An arginine sits on a strand of the target, just before the chain turns into a helix, offering a partner a positive charge, a long aliphatic stem and a stretch of backbone. It belongs to a Campylobacter toxin of the RelE/ParE family, and our binder is a nanobody. Every structure and binding effect discussed here is computed, and none is measured.

The target sequence: MVIRRTARFNLELKAVFDFIAKDSPSRAQGFISKLLDAVELLSDNPRLGRAITDDKRELIAKGYVIPYLIDKDAIKLLGIYKANEWEA

The starting nanobody: DVQLVESGGGLVQAGGSLRLSCAASGFTFSDYLMYWGRQAPGKGREWVSGIDDDSSDIAYASSVKGRFTISRDNAKNTLYLQMNNLKPEDTALYYCAKDSQPIDSTTIKNFFDYWGQGTQVTVSS

Predicted structure:
């Protein structure tokens, strides 16, 4: 399946990169590369994330939550936010 | 060769408006997410707005939401930014950018952007 990005997903990903890059651009690049490795697993494993609704799921990777849709032959990435925003 | 050429900048009074354009060539424009970013004097670059291939998904930085409007014309390979109610803090070099990969891909690694040279926007009080 192809992976389709949204403007929201990409701008939120750039914000994650910028946050880490304040300390180390090389650490930011490495972190984003490994995060995207996890996202790429969805191409062959579309149901890897936990179900939210019938067609909406969330992938949790490296402390971030990535909501996505399974739509026909594509996985649509909807955004990315920090997992610990769920505070007890 | 990818080329992104920004235009439409200038000097404007606070509260005024400008419309920026970015002429794109060297790639299939309609396949890509496009972005506006800016860099204020002595500051790092920051993203301003992004738009998907068919304009159905648009995002803005909170500092410009409600004042700036991104749009694109795929037939003309052109990206636009309408800037209304301009403030002195909007003074910056504005540049358009494209993602390294098409919006639909089997891989999304090698995250980086191509940037234009920019167009200067100066807002006087």
């Amino acid at each position: 399946m192809v992976i389709r990005r949204t403007a929201r997903f990409n701008l939120e990903l750039k914000a994650v990169f910028d946050f880490i890059a304040k300390d180390s651009p090389s650490r930011a690049q490495g972190f984003i590369s490994k995060l995207l490795d996890a996202v790429e697993l969805l191409s062959d494993n579309p149901r890897l994330g936990r179900a939210i609704t019938d067609d909406k799921r969330e992938l949790i990777a490296k402390g971030y939550v990535i909501p996505y849709l399974i739509d026909k032959d594509a996985i649509k990435l909807l955004g990315i936010y920090k997992a610990n925003e769920w505070e007890a | 060769d990818v080329q992104l050429v920004e235009s439409g900048g200038g000097l404007v009074q606070a509260g005024g408006s400008l419309r920026l354009s970015c002429a794109a060539s060297g790639f299939t424009f309609s396949d890509y997410l496009m972005y506006w970013g800016r860099q204020a004097p002595g500051k790092g670059r920051e993203w301003v707005s992004g738009i998907d291939d068919d304009s159905s998904d648009i995002a803005y930085a909170s500092s410009v939401k409600g004042r700036f409007t991104i749009s694109r014309d795929n037939a003309k390979n052109t990206l636009y930014l309408q800037m209304n109610n301009l403030k002195p803090e909007d003074t910056a070099l504005y540049y358009c950018a494209k993602d390294s990969q098409p919006i639909d891909s089997t891989t999304i690694k090698n995250f980086f952007d191509y940037w234009g040279q920019g167009t200067q926007v100066t807002v006087s009080s």

Numbering runs sequentially along each chain, without an antibody scheme. Mutations are always in the binder, and each variant is built on and compared with the template, our best design so far.

Problem: Is the effect of D99E with D113F on affinity enhancing, neutral or detrimental?

Solution: Detrimental, by prediction. In CDR3, E99 keeps the aspartate's salt bridge to target R5 and hydrogen bond to target N10. F113, however, gives up a salt bridge to target K14 and finds no steady partner. That lost charge pair is the likelier cause, though the mutations are not tested apart.

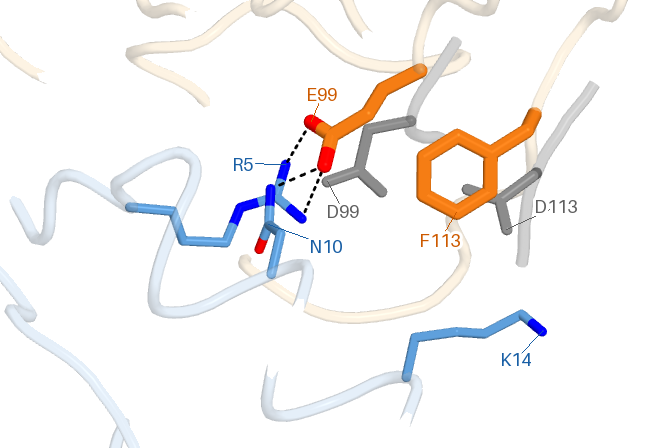
D99E and D113F are shown near target R5, N10 and K14, with old side chains gray, new ones orange and target residues blue. Here and below, any dashes link polar atoms that lie close in one sampled model; some don't hold up in repeat predictions, and the text doesn't count them.

Problem: Suppose we can afford only variants that improve binding. Does Y35N with I51F and D113W qualify?

Solution: It doesn't; predicted binding falls steeply. In the template, Y35 of CDR1 hydrogen-bonds to target N10 and lies against target L11 and K14, while I51 of CDR2 grazes target A7. The variant has no reliable placement. Plausibly, asparagine cannot cover the helix as the ring does, and tryptophan cannot replace the charge of D113.

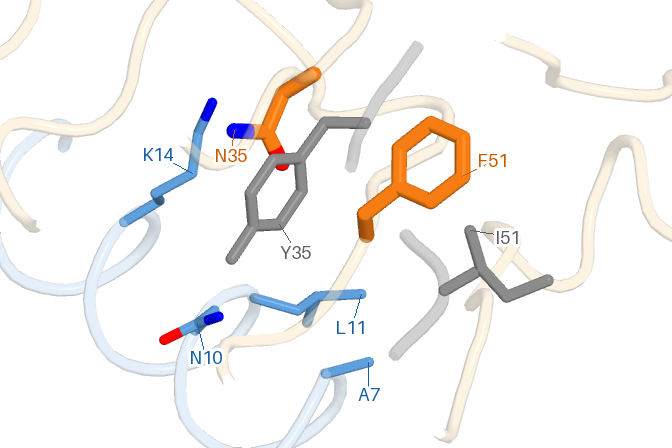
Y35N and I51F appear beside target A7, N10, L11 and K14.

Problem: Tell me what D57L, P102Q and I103D do to affinity.

Solution: They are predicted to lower it greatly. D57 in CDR2 hydrogen-bonds to the backbone of target A7, which a leucine side chain cannot do. In CDR3, P102 and I103 hold target R5 through their backbones, and I103 rests on target R4. No dependable complex emerges, so a loosened grip on this strand is only an inference.

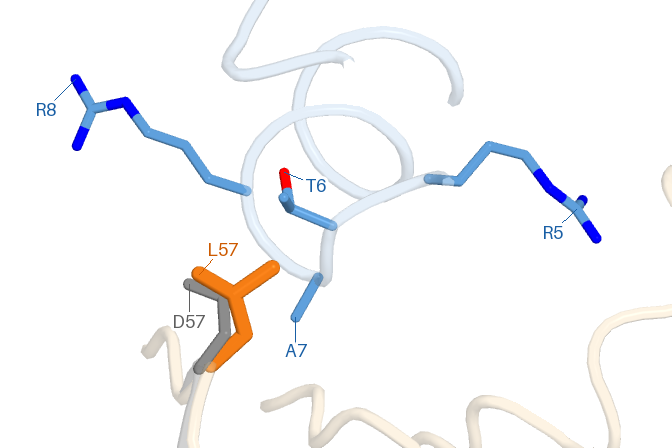
D57L is laid onto the template's pose near target R5, T6, A7 and R8.

Problem: Should we expect Y35K with D99S to keep, gain or lose binding?

Solution: Expect a heavy loss. Both original side chains hydrogen-bond to target N10, and D99 also pairs with target R5. The new arrangement is uncertain, but adding a positive charge and removing a negative one probably suits the neighborhood of target R5 and K14 poorly.

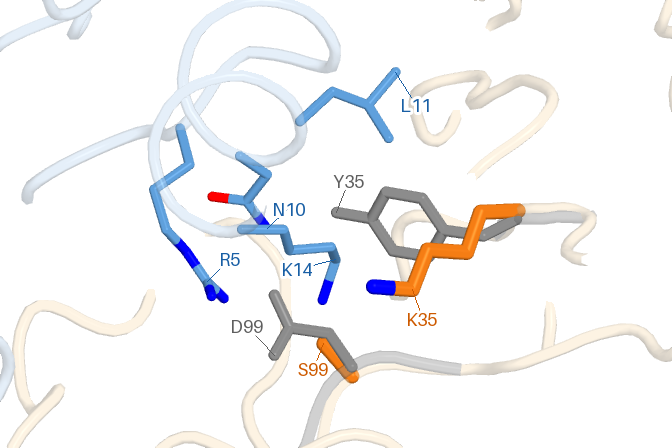
Y35K and D99S are laid onto the template's pose with target R5, N10, L11 and K14.

Problem: Do Q101V and K109Y make the association less stable?

Solution: No, the modelled association becomes more stable. V101 keeps the backbone hydrogen bond to target R5. Y109 surrenders lysine's contacts with target D37 and E40 and merely brushes target Q29, which hardly explains a gain.

But the binder shifts. S105 now bonds through its backbone to target R5, T106 bonds to target E40, and F112 meets target K14, while D52 loses its salt bridge to target R4 and Y35 loses some packing. The benefit may lie in this reseating of CDR3. Both mutations enter the template.

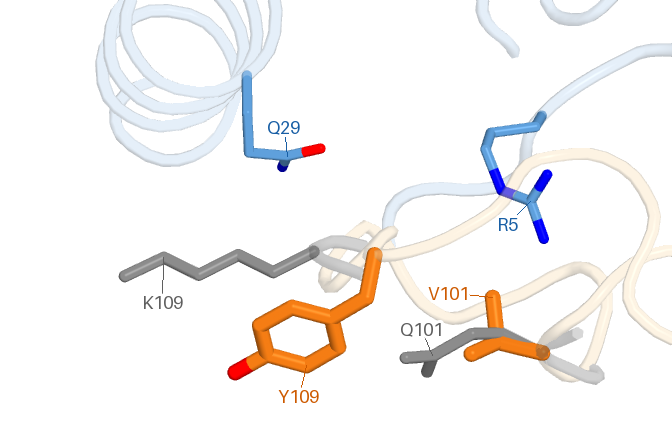
K109Y and Q101V are shown with target R5 and Q29, the old binder laid onto the new pose.

Problem: How would you classify P102Q with I103E: enhancing, neutral or detrimental?

Solution: Detrimental to predicted affinity. Both positions lose their backbone hydrogen bonds to target R5. The binder moves, R45 and W47 reaching target D18 as L33 leaves target R5, T6 and A7. Even backbone bonds can depend on side chains, and proline and isoleucine may shape the loop to meet the strand.

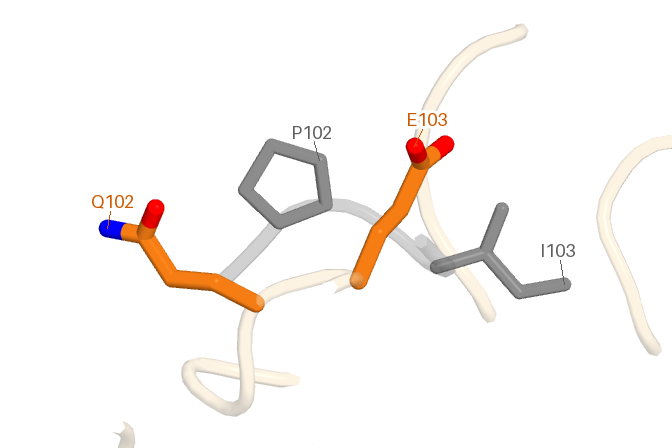
I103E and P102Q are shown with the old binder laid onto the new pose and no target residue close enough to draw.

Problem: On a budget reserved for tighter binders, does L33N with I108Y earn a place?

Solution: It doesn't; computed binding drops. In CDR1, N33 trades leucine's packing across target R5, T6, A7 and N10 for a hydrogen bond to the backbone of that arginine. Y108 leaves target R5, Q29 and L36 for target F17. D99, V101 and I103 also lose bonds to target R5, suggesting that the new contacts cannot repay the disruption.

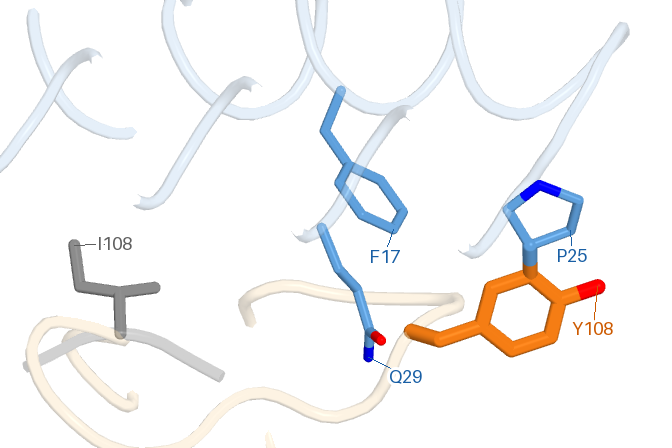
I108Y is shown near target F17, P25 and Q29, the old binder laid onto the new pose.

Problem: What happens to affinity with A59E, D99Q, V101E and F111Q?

Solution: Predicted affinity plunges. In the template, little A59 of CDR2 fits against target A7 and R8, D99 pairs with target R5, and F111 covers target L13, K14 and F17. The variant cannot be placed with confidence. Making nonpolar contacts polar while removing a salt bridge could account for that.

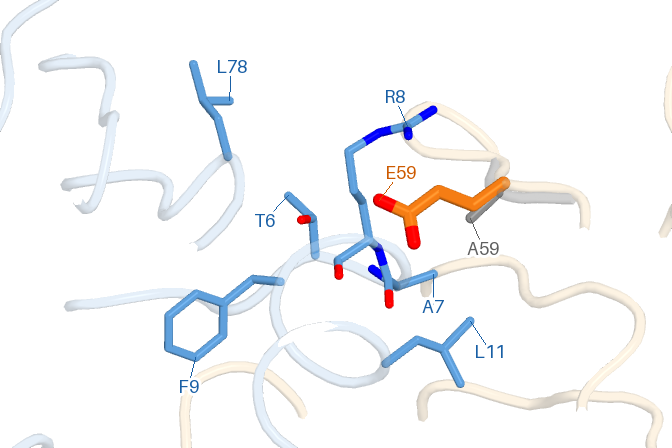
A59E is laid onto the template's pose among target residues including A7, R8 and L11.

Problem: Would you expect G50M, V101Q, P102W and F111E to keep, gain or lose binding?

Solution: They are expected to lose much of it. G50 in CDR2 lies just within reach of target A7 and L11, so methionine may crowd them. Tryptophan may distort the loop at target R5, and glutamate is a poor match for target L13 and F17. With no trustworthy structure, these remain conjectures.

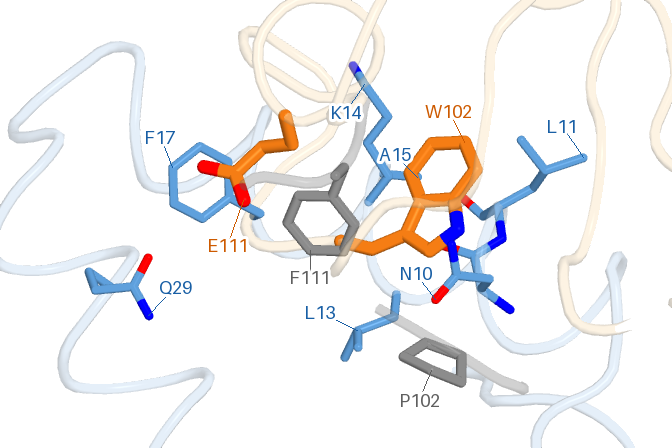
P102W and F111E are laid onto the template's pose near target N10, L13, K14 and F17.

Problem: Is the complex less stable with T107S, I108T and Y109K?

Solution: Yes, it is predicted to be less stable. Position 107 has no steady contact either way. T108 exchanges isoleucine's packing against target R5 and L36 for contacts with target I3 and E40, and K109 regains its salt bridge to target D37. Yet the binder shifts and L33 loses much of its packing. A restored salt bridge need not improve the whole interface.

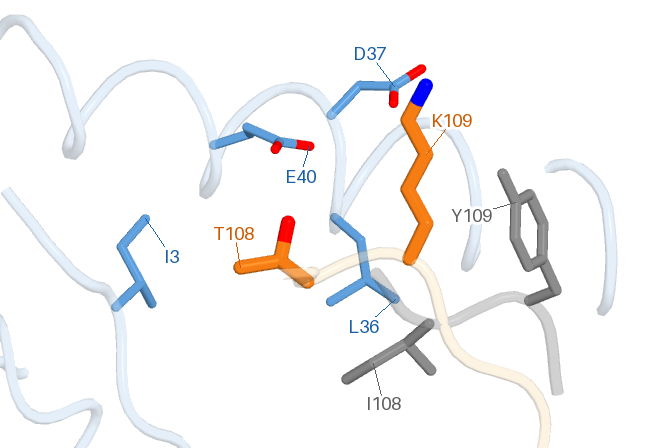
I108T and Y109K are shown with target I3, L36, D37 and E40, the old binder laid onto the new pose.

Problem: Is D99P with P102A enhancing, neutral or detrimental?

Solution: Detrimental to computed affinity. Position 99 loses its salt bridge to target R5, and position 102 its backbone bond to the same residue. In the shifted complex, Y35 also lets go of target N10. Relocating a proline probably reshapes CDR3, on top of the lost charge.

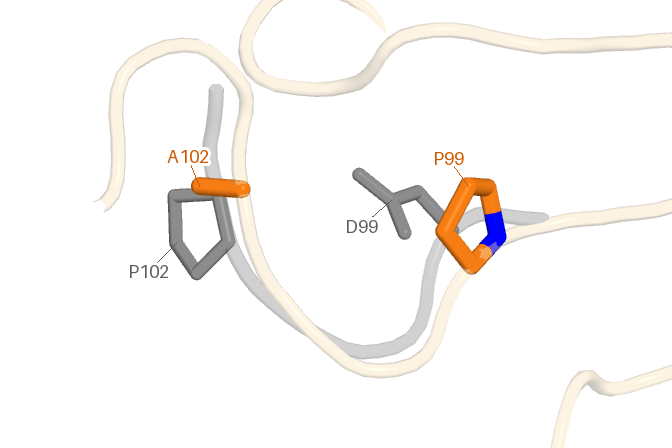
D99P and P102A are shown with the old binder laid onto the new pose and no target residue within drawing range.

Problem: If only improved binding merits funding, do we fund D57H, I103W, T106S and F111I?

Solution: We don't; predicted binding is far weaker. The template's D57 pairs with target K76, I103 lies along target R5, T106 bonds to target E40, and F111 covers target L13, K14 and F17. Charge or shape changes at all these places, and no convincing complex remains to tell us which matters most.

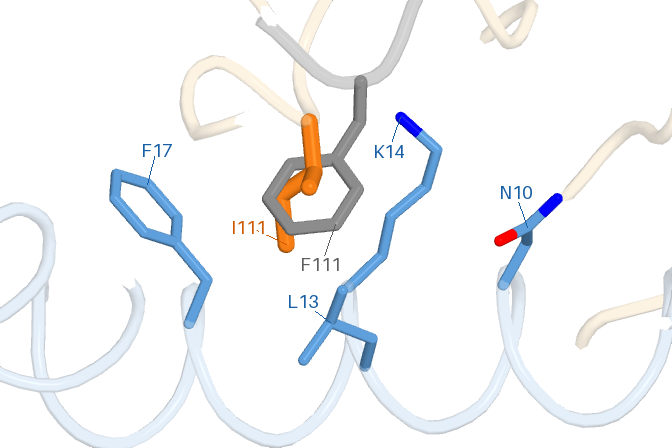
F111I appears with target N10, L13, K14 and F17.

Problem: Tell me how affinity responds to Y35M, S56G, A59V and D99Y.

Solution: It falls sharply in the prediction. Gone are the groups through which Y35 bonds to target N10, S56 to target K76 and D99 to target R5, while valine adds bulk beside target A7 and R8. The binder's position is unresolved, but losing those polar anchors is a reasonable explanation.

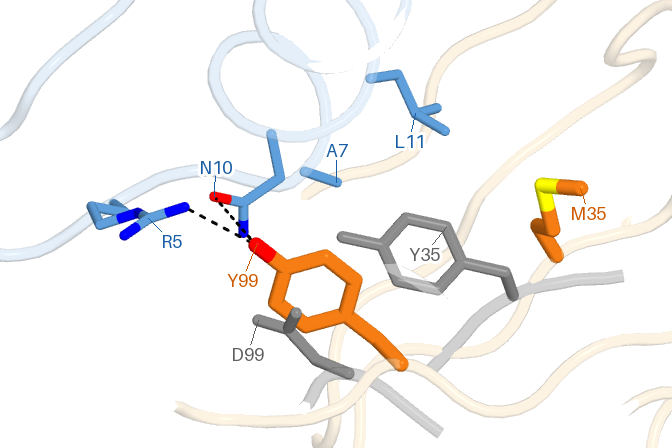
D99Y and Y35M appear with target R5, A7, N10 and L11.

Problem: Is a variant with L33F, D52L and I58T likely to keep, gain or lose binding?

Solution: It is predicted to gain. F33 leaves target R5 and T6, keeps target A7 and N10, and extends along the helix to target L11 and K14. In CDR2, positions 52 and 58 make only glancing contact before and after.

As the binder shifts, D99 and D113 both form salt bridges with target K14, although Y35 loses its bond to target N10 and D53 its bridge to target R4. Aromatic cover of the helix and charge pairing plausibly outweigh the losses, but no single mutation can claim the credit. All three join the template.

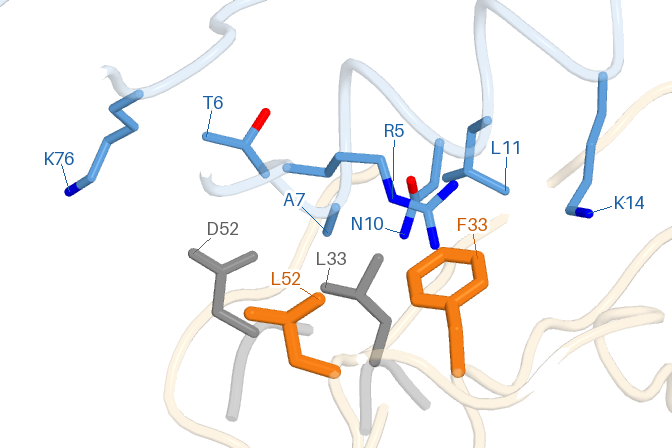
L33F and D52L are shown among target residues including R5, A7, N10, L11 and K14.

Problem: Do F33I and Y109N destabilize the association?

Solution: Yes, as modelled. I33 retains target N10 but loses the ring's reach to target A7, L11 and K14, and N109 loses a faint contact with target Q29. Framework W47 picks up target K14 and D18, apparently too little to make up for the reduced cover.

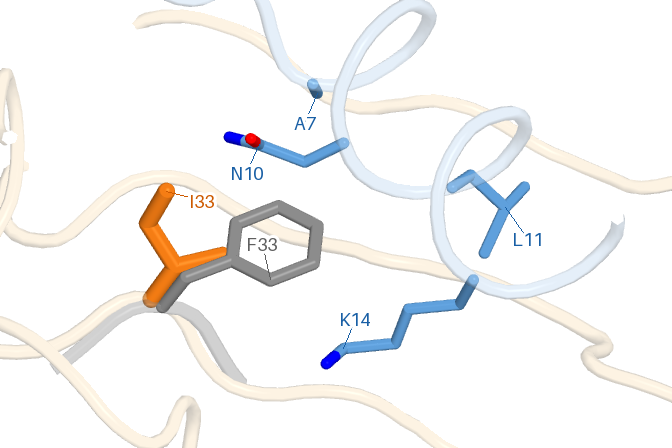
F33I appears beside target A7, N10, L11 and K14.

Problem: Enhancing, neutral or detrimental: where do L52V, A59V and F112M belong?

Solution: Together they are predicted to be detrimental. V52 settles against target A7, V59 adds target L11 to alanine's contacts, and M112 still only skims target Q29. Meanwhile F33 loses target L11. Perhaps valine displaces the ring, but with other contacts gained, the structure gives no clear explanation.

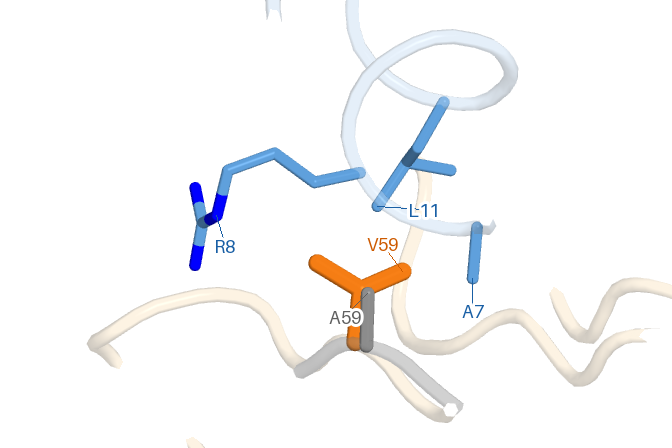
A59V appears beside target A7, R8 and L11.

Problem: Does Y35K with G50L qualify if we pay only for stronger binding?

Solution: It doesn't; computed binding goes far down, and no credible arrangement is found. Y35 lies against target L11 and K14, so lysine would replace a ring with a charge likely to be repelled. Leucine may also overfill the space that G50 leaves beside target A7 and L11.

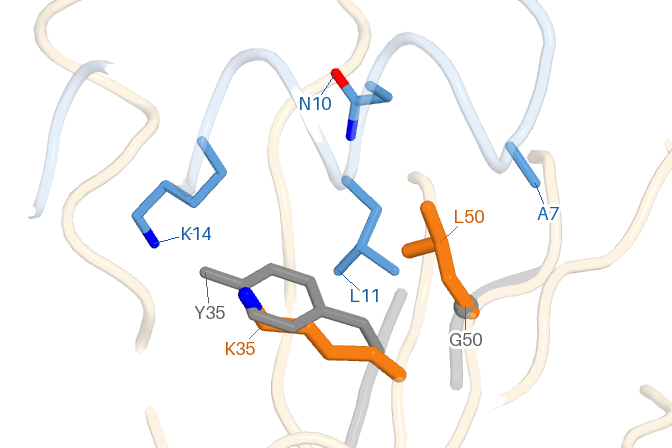
G50L and Y35K appear with target A7, N10, L11 and K14.

Problem: What do S55G, T106R, T107P and F112G do to affinity?

Solution: They raise predicted affinity. Neither threonine has a steady contact in the template. Now R106 hydrogen-bonds to the side chain and backbone of target S33, lies along target L36 and forms a salt bridge with target D37, while P107 nestles against target R5 and L36. Arginine's long stem and charged tip seem well suited to this partly nonpolar, partly acidic helix, and proline may steady the loop.

Position 55 stays out of contact, and G112 drops a marginal one with target Q29. Elsewhere D99 bonds to target N10, D104 pairs with target R4 and Y109 reaches target L13, while F33, I108 and F111 lose some packing. The four mutations are carried forward together, their separate shares unknown.

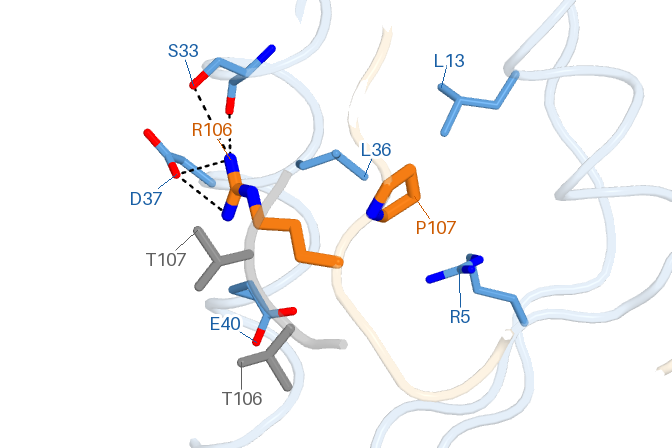
T106R and T107P are shown with target R5, L13, S33, L36, D37 and E40.

This variant is the best overall, carrying L33F, D52L, S55G, I58T, Q101V, T106R, T107P, K109Y and F112G. It is predicted to be far better than the start, with moderate confidence in the modelled interface.

Its sequence: DVQLVESGGGLVQAGGSLRLSCAASGFTFSDYFMYWGRQAPGKGREWVSGILDDGSDTAYASSVKGRFTISRDNAKNTLYLQMNNLKPEDTALYYCAKDSVPIDSRPIYNFGDYWGQGTQVTVSS

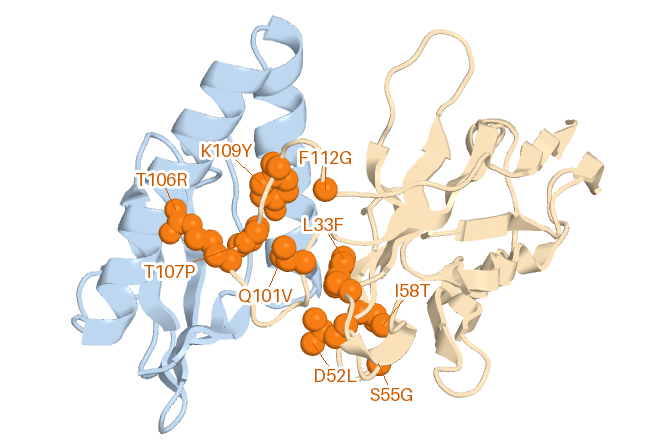
The whole final complex shows the target in pale blue and the binder in pale orange, with side chains that differ from the start as orange spheres.

So what does this target want? Along the helix bearing target A7, N10, L11 and K14, the predictions favor aromatic cover from binder F33, Y35 and W47, with small residues at binder positions 50 and 59. They favor binder acids D99 and D113 facing target K14, D104 facing target R4, and D57 at the backbone of target A7. In CDR3, they favor the backbones of I103 and S105 holding target R5, an arginine and proline at 106 and 107 against the helix around target L36, and a ring over target L13 and F17, supplied first by F111 and finally by Y109.

They disfavor replacing binder Y35 or D99, putting an acid at 103, enlarging 50, and offering polar side chains to the patch around target F17. Because every variant combines mutations, these preferences are inferred from patterns across the predictions.